# A nanobody against a Eurotiomycetidae ubiquitin-like protease family protein

The site posed a mixed chemical problem: a binder had to cover hydrophobic side chains, satisfy exposed loop backbone and accommodate both acidic and basic residues. The target was a ubiquitin-like protease family profile domain-containing protein from Eurotiomycetidae, possibly a single domain of it.

Target sequence: MASHSMSREDIAKQYENYSIYVMLSSRGANPGFHWGIFIPTKTPDGHLWHATNREGGWKLDQRPSKNVPYSLSLVLAHKIGSVNNANWQTCIDTLNGIPAGPHPSPNTGETFSCRTWVKDAIIALEKNGIITLSKSIARIEETLLDAAAGYKDDVEVGGKIAKVKNSQI

Starting nanobody (VHH): QWQLVESGGGLVQAGGSLRLSCTASGFTLSNYIPGWYRQTAGNEREWVAFIKRKGYTIYADSVKGRFTISRDNAKNTVYLQMNSLKPEDTAVYYCATEDPDMFGDFSWGQGTPVTVSS

Modelled complex:
Amino acid sequence: MASHSMSREDIAKQYENYSIYVMLSSRGANPGFHWGIFIPTKTPDGHLWHATNREGGWKLDQRPSKNVPYSLSLVLAHKIGSVNNANWQTCIDTLNGIPAGPHPSPNTGETFSCRTWVKDAIIALEKNGIITLSKSIARIEETLLDAAAGYKDDVEVGGKIAKVKNSQI
Amino acid sequence: QWQLVESGGGLVQAGGSLRLSCTASGFTLSNYIPGWYRQTAGNEREWVAFIKRKGYTIYADSVKGRFTISRDNAKNTVYLQMNSLKPEDTAVYYCATEDPDMFGDFSWGQGTPVTVSS
Repeated sequence: MASHSMSREDIAKQYENYSIYVMLSSRGANPGFHWGIFIPTKTPDGHLWHATNREGGWKLDQRPSKNVPYSLSLVLAHKIGSVNNANWQTCIDTLNGIPAGPHPSPNTGETFSCRTWVKDAIIALEKNGIITLSKSIARIEETLLDAAAGYKDDVEVGGKIAKVKNSQI
Repeated sequence: QWQLVESGGGLVQAGGSLRLSCTASGFTLSNYIPGWYRQTAGNEREWVAFIKRKGYTIYADSVKGRFTISRDNAKNTVYLQMNSLKPEDTAVYYCATEDPDMFGDFSWGQGTPVTVSS
């Protein structure tokens, strides 16, 4: 098969600077998705937050990134809101303040995971006035998982890139 | 420790063939999307080929039809078969894989040099 059907420039253009995206990556045969939050600042550049257990315990990995939109495992990037100059620092402080386990989510009671970290982050972003939610966190999760599941094979089996959804969740 | 180790590089005449190997240790390669990059002096690394988890292969236009990527999950190894080599294929070849739990960060091998003489 040839290179990707869409250039790296075209991939980067799908993202809106200073929009907040929930990112779901395929884990292959492993169940579920890997979850994270990405805020582009000058696409494809931006800042990534996710909880990771790669190094023998849960921790928050938050860092600038230049390549998140180009991830070959990425299935879905779904906008959940946006930030501006007035609330940028509050957004950063909110996300950096979300505990990365090992205790259960204080909002849902679920065993800690990258997924519950993102759900807790979404709730905190609304509590601090960064985003507005029109549905429960359970319905938001359902919407994200349904969209990602419907596209997973296009990415895993086919030559497709991640779906970027810029409509508000 | 997560490691990727390349082998199989060397000197070859134009029109010849080489097979590069990359063996992973410390993780199970079948859960990842390994590939090959190459780099010439003074240039950024360029992608060459990837193999997705279900076997879908992707090639750069410059190597399509001449190079074949494959893997052997039992040996935790990915291969690049390079046929009909040209002097323009001279580069350091790197094995790399995306970690799906790290959103596009790559783990890299040390590189294996390939020189194609006319």

All structures and binding effects here were computed, not measured. Numbering is sequential along each chain and follows no antibody scheme.

In the starting model, the nanobody's CDR2 lay against the target segment around E156, while CDR3 reached the strands bearing target H34 and H50. Binder I33, F50 and E98 gathered around target L72. Each variant was made from the incumbent, the best design so far, and compared with it.

## CDR3 and the contact with target L72

D101->I vs. the incumbent was a tie in predicted binding. The CDR3 aspartate had formed a salt bridge with target R27. Isoleucine gave that up, kept the backbone hydrogen bonds to target H34 and H50, and lay against target H34 and R54. The charge appeared dispensable, and the starting design remained the incumbent.

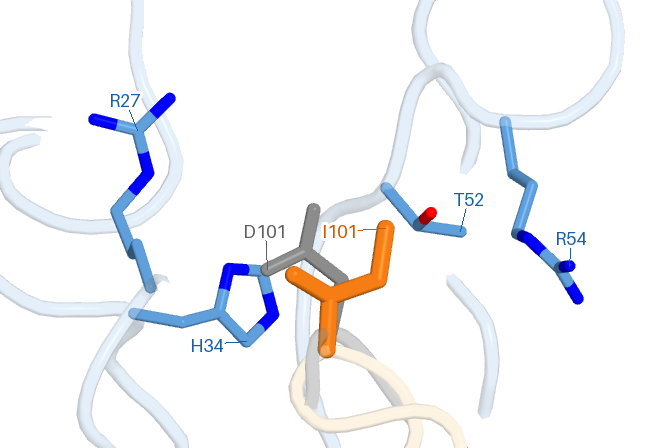
D101->I near target R27, H34, T52 and R54, with the old side chain gray, the new one orange and target residues blue. Each close-up shows one of several predicted models, with close polar atoms joined by dashes; some don't hold up in repeat predictions, and the text doesn't count them.

After G104->N + S107->Q, the binder was predicted to bind as before. Where glycine had only grazed target N67 and S71, asparagine rested on both and hydrogen-bonded to the N67 backbone. Glutamine lost serine's faint contact with target R54, and binder D105 lost its salt bridge with target R63. Gains and losses in CDR3 may have cancelled, and neither mutation was kept.

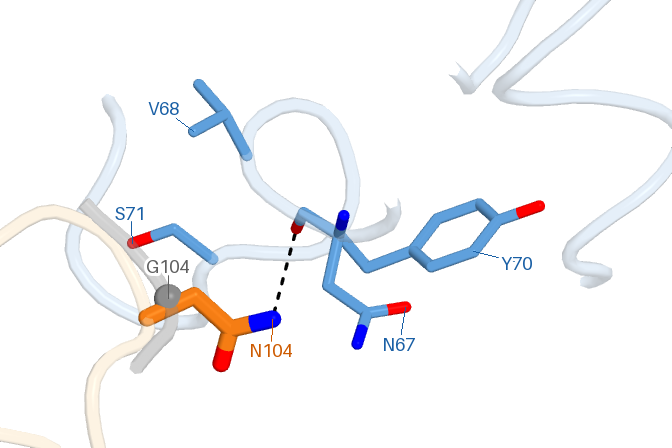
G104->N beside target N67, V68, Y70 and S71.

D101->G was expected to leave binding as it was. Removing the side chain cost the salt bridge with target R27, but a backbone hydrogen bond to target H34 survived. This suggested that the position worked mainly through its main chain. The incumbent kept its aspartate.

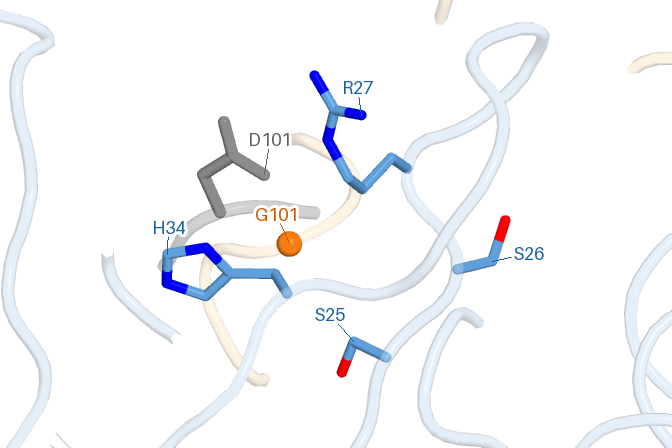
D101->G with target S25, S26, R27 and H34.

As a variant of the incumbent, F50->V + D105->Q was modelled as an equally effective binder. The smaller valine in CDR2 still reached target L72, while glutamine in CDR3 replaced the salt bridge to target R63 with a hydrogen bond and packing. Both positions retained their partners, which may explain the tie. The pair was not adopted.

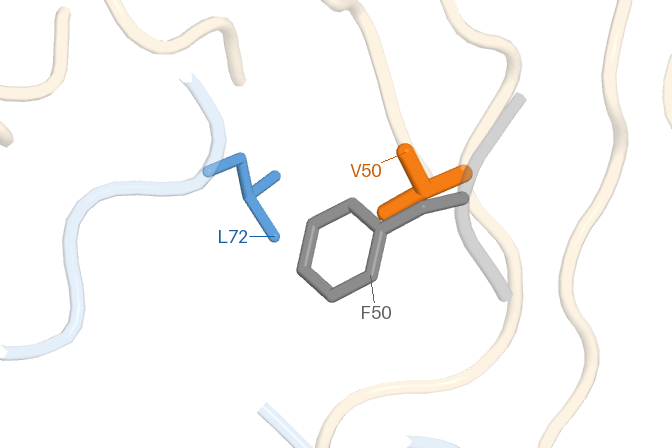
F50->V next to target L72.

## CDR2 and the segment around target E156

The short version for K52->R + Y56->G was likely better binding. Lysine had hydrogen-bonded to the backbone of target V155 alone, whereas arginine bonded to the backbones of target L72, V155 and K160 and lay against V155 and E156. Tyrosine had rested on target G158 and G159; glycine instead formed a main-chain hydrogen bond with the target E156 backbone.

Arginine's several donors can bridge carbonyls, and glycine may have let the loop approach more closely, but their contributions were not separated. The pair became part of the incumbent, even though binder D101 lost its salt bridge with target R27.

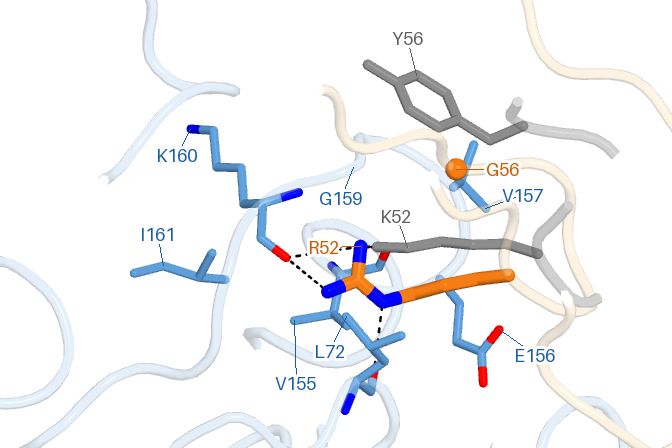
K52->R + Y56->G among target L72, V155, E156 and K160.

G56->Y + Y59->L vs. the incumbent gave the predicted advantage to the incumbent. The restored tyrosine returned to target G158 and G159 at the cost of the backbone bond with E156, and binder R52 let go of target K160. Leucine lost only a marginal contact with target S5. This pointed to a preference for glycine at position 56, although a cost from Y59->L could not be excluded.

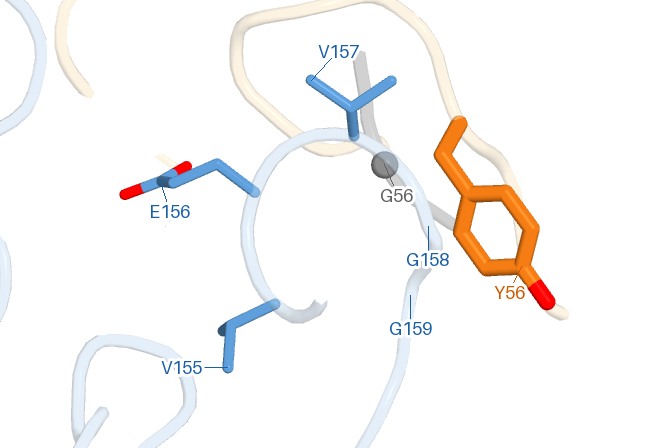
G56->Y along target V155 to G159.

After I58->L, predicted binding was essentially unchanged. Both isomers merely brushed target L72, G159 and I161, with leucine also skimming target H4. Reshaping so peripheral a CDR2 side chain apparently mattered little, and isoleucine stayed.

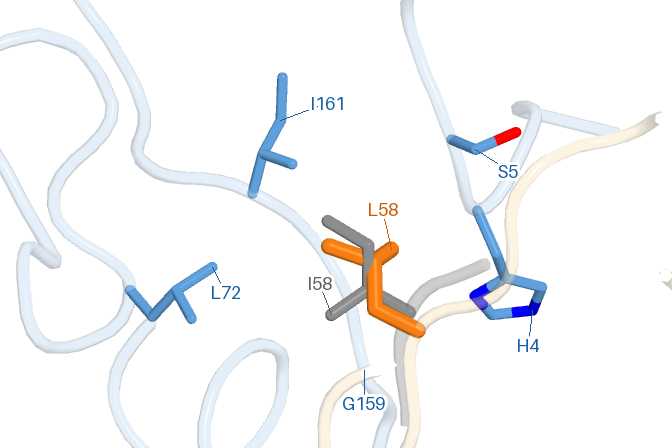
I58->L near target H4, L72, G159 and I161.

K54->R was expected to improve binding, and was carried forward. In the incumbent, lysine already had a salt bridge with target D153, a hydrogen bond from its backbone to target E156, and packing against E156 and V157. Arginine preserved these and also reached target G28. Its broad guanidinium group may have filled the space better, though neighbouring binder R53 gave up its own G28 contact and a backbone bond to E156.

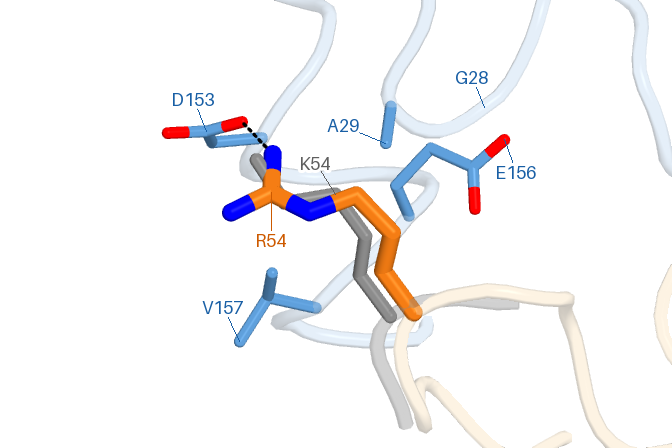
K54->R with target G28, D153, E156 and V157.

As a variant of the new incumbent, R53->S was a weaker binder in the prediction. Arginine had spanned two target segments, pairing with E156 while bonding to the S26 backbone and leaning on R27. Serine managed a hydrogen bond to target E156 and contact with G28, while binder R54 lost its G28 contact and its backbone bond to E156. Length and charge probably both mattered, and arginine was retained.

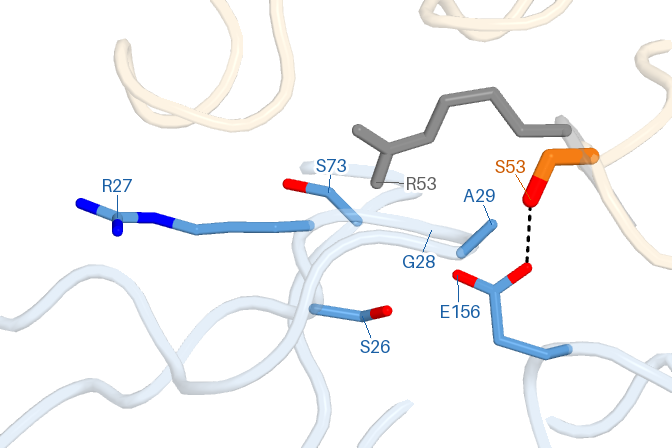
R53->S among target S26, R27, G28 and E156.

For G55->Y, the short version was likely much worse binding. Glycine had scarcely met target E156 and V157. Tyrosine pressed against both, but the binding pose shifted: binder R52 lost its bond to target K160, and binder R53 lost target S26 and R27. The ring may have crowded the loop, or the turn may have needed glycine's flexibility. The mutation was dropped.

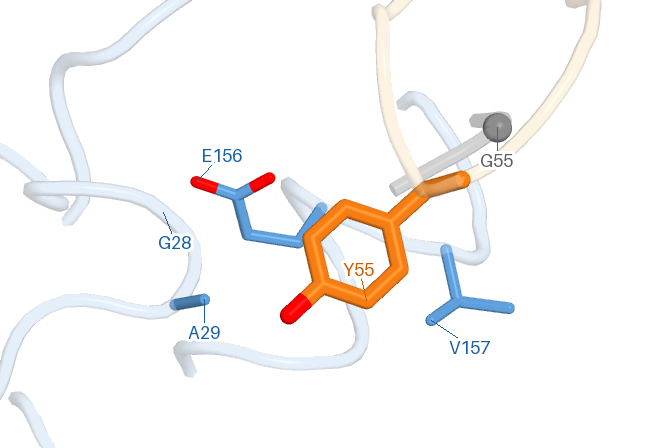
G55->Y beside target G28, A29, E156 and V157.

## The CDRs around target H34, L72 and E156

D101->L vs. the incumbent came out even in computed binding. Aspartate and leucine each lay against target H34 and hydrogen-bonded to it through the binder backbone. That bond had also persisted with isoleucine and glycine, consistent with the position's tolerance. The incumbent stood.

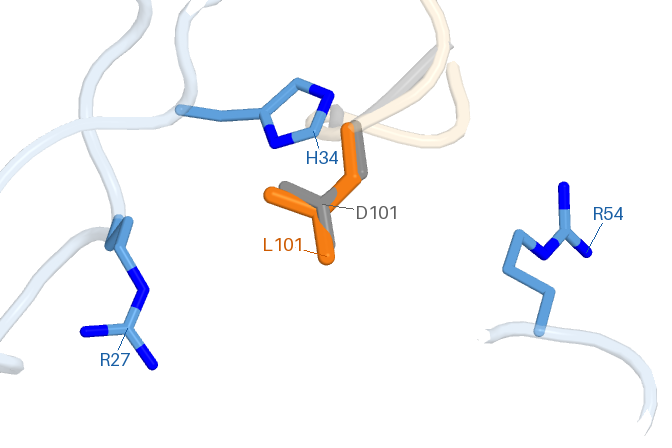
D101->L near target R27, H34 and R54.

After F50->M + F106->L, the binder was predicted to bind far more loosely, and the pair was discarded. Both phenylalanines had rested on target L72 in the incumbent. Methionine maintained that contact, but leucine at CDR3 position 106 found no lasting partner. Since valine had earlier been tolerated at position 50, loss of the F106 ring was the likelier cause, though it was not tested alone.

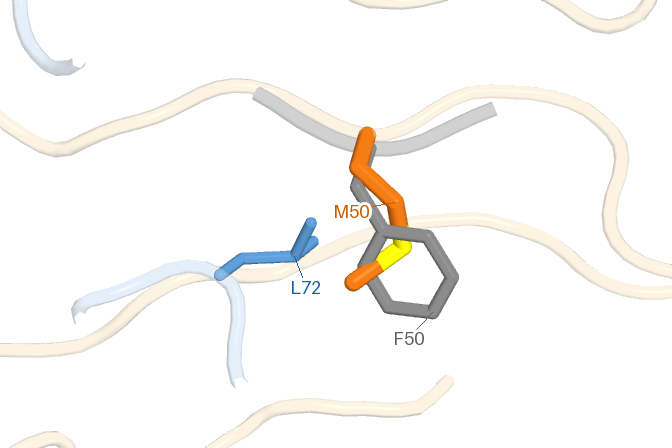
F50->M next to target L72.

F50->I + R54->N was expected to weaken binding greatly. Isoleucine still met target L72, but asparagine lost the salt bridge with target D153 and hardly reached E156 and V157. Binder R52 and G56 also lost their bonds to the backbones of target K160 and E156, respectively. The contacts implicated binder position 54 more than 50, without isolating it. Neither mutation was kept.

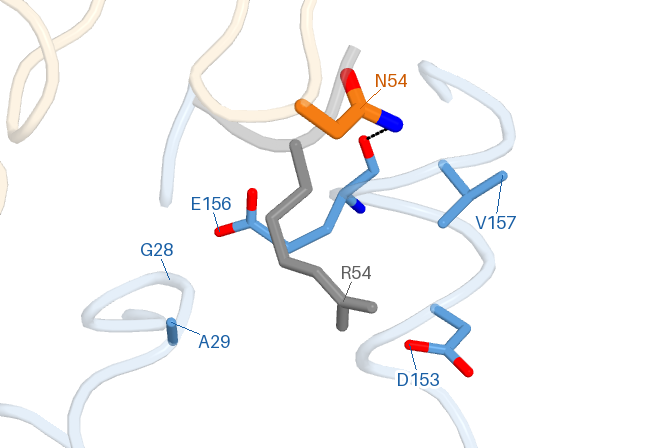
Binder R54->N with target G28, D153, E156 and V157.

As a variant of the incumbent, I33->N + R53->N was modelled as a much weaker binder and set aside. In CDR1, isoleucine had contacted target L72 and S73; asparagine stayed on L72 and hydrogen-bonded to S73. Asparagine at position 53 reached only target G28, losing S26, R27 and the E156 salt bridge. This echoed the serine result, although placing a polar amide against target L72 may have added a penalty.

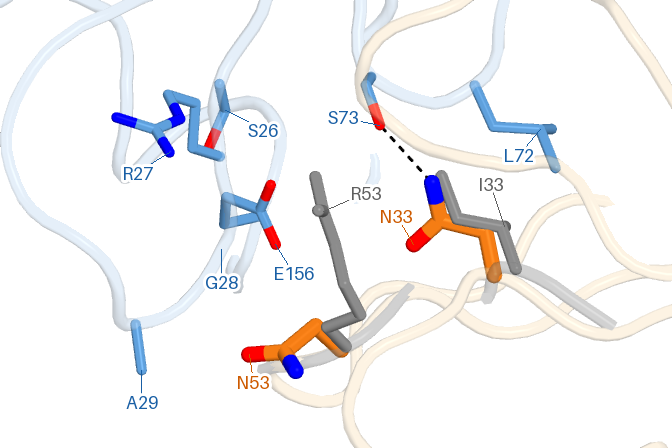
I33->N + R53->N among target S26, R27, G28, L72, S73 and E156.

In short, R54->Y + F106->N meant likely far worse binding. Tyrosine retained only packing against target E156, with no charge to offer D153, and asparagine lost phenylalanine's contact with target L72. The bonds from binder R52 to target K160 and from binder G56 to target E156 again disappeared. Either mutation could have accounted for the decline, and both were rejected.

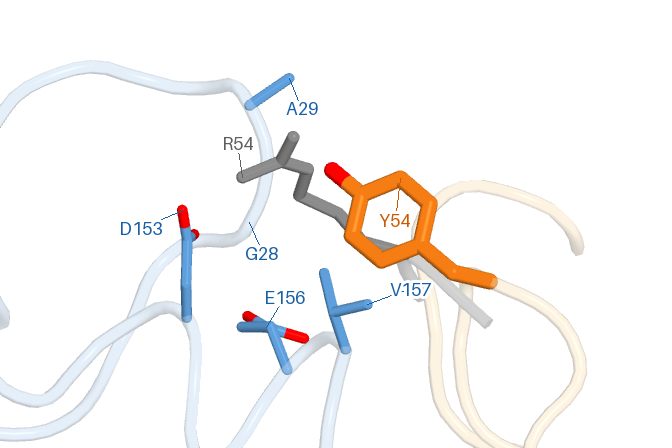
Binder R54->Y beside target G28, D153, E156 and V157.

F103->H vs. the incumbent left a large predicted advantage with the incumbent. The CDR3 phenylalanine had sat in a pocket formed by target M23, H34, W35, G36, L48, H50, V68 and L74. Histidine contacted only L48, and binder D101 lost its backbone bond to target H34. The smaller, more polar ring probably suited this largely hydrophobic pocket poorly.

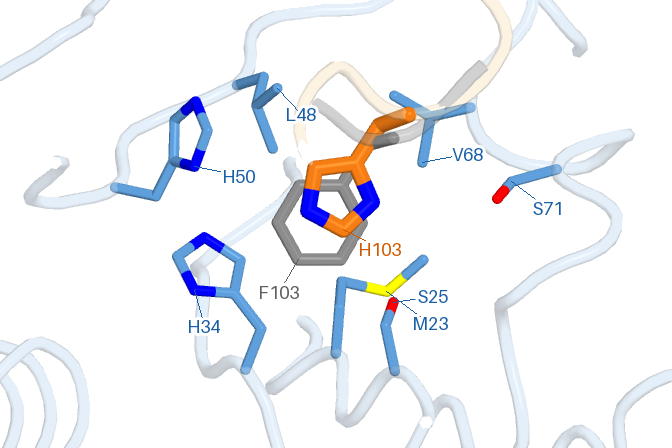
F103->H among target M23, H34, L48, H50 and V68.

## The whole interface

The best design carried K52->R + K54->R + Y56->G, all in CDR2. It was predicted to bind far better than the starting nanobody, and its interface was modelled with confidence.

Final nanobody: QWQLVESGGGLVQAGGSLRLSCTASGFTLSNYIPGWYRQTAGNEREWVAFIRRRGGTIYADSVKGRFTISRDNAKNTVYLQMNSLKPEDTAVYYCATEDPDMFGDFSWGQGTPVTVSS

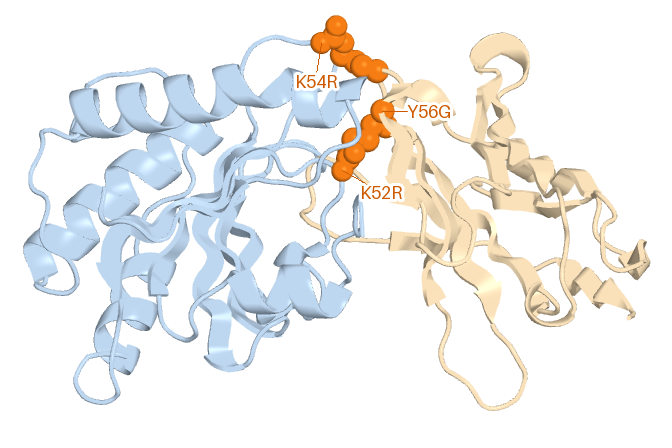
The final complex, with the target pale blue, the binder pale orange and the side chains that differ from the start as orange spheres.

The predictions favored an arginine-rich CDR2. Binder R52 supplied hydrogen bonds to exposed target backbone, binder R53 paired with target E156, and binder R54 paired with target D153, where it outperformed even lysine. Glycine was preferred to tyrosine at binder position 55 and probably at 56, although the evidence for positions 52 and 56 came from paired mutations.

In CDR3, the predictions favored phenylalanine at 103 for the hydrophobic pocket and, less certainly, at 106 to cover target L72 alongside nonpolar binder residues 33 and 50. Binder position 101 accepted very different side chains, and the mutations tried at 58, 104, 105 and 107 brought no evident gain. The changes to avoid, as modelled, were short or neutral replacements for binder R53 and R54, bulk at the CDR2 glycines, and a polar ring in place of F103.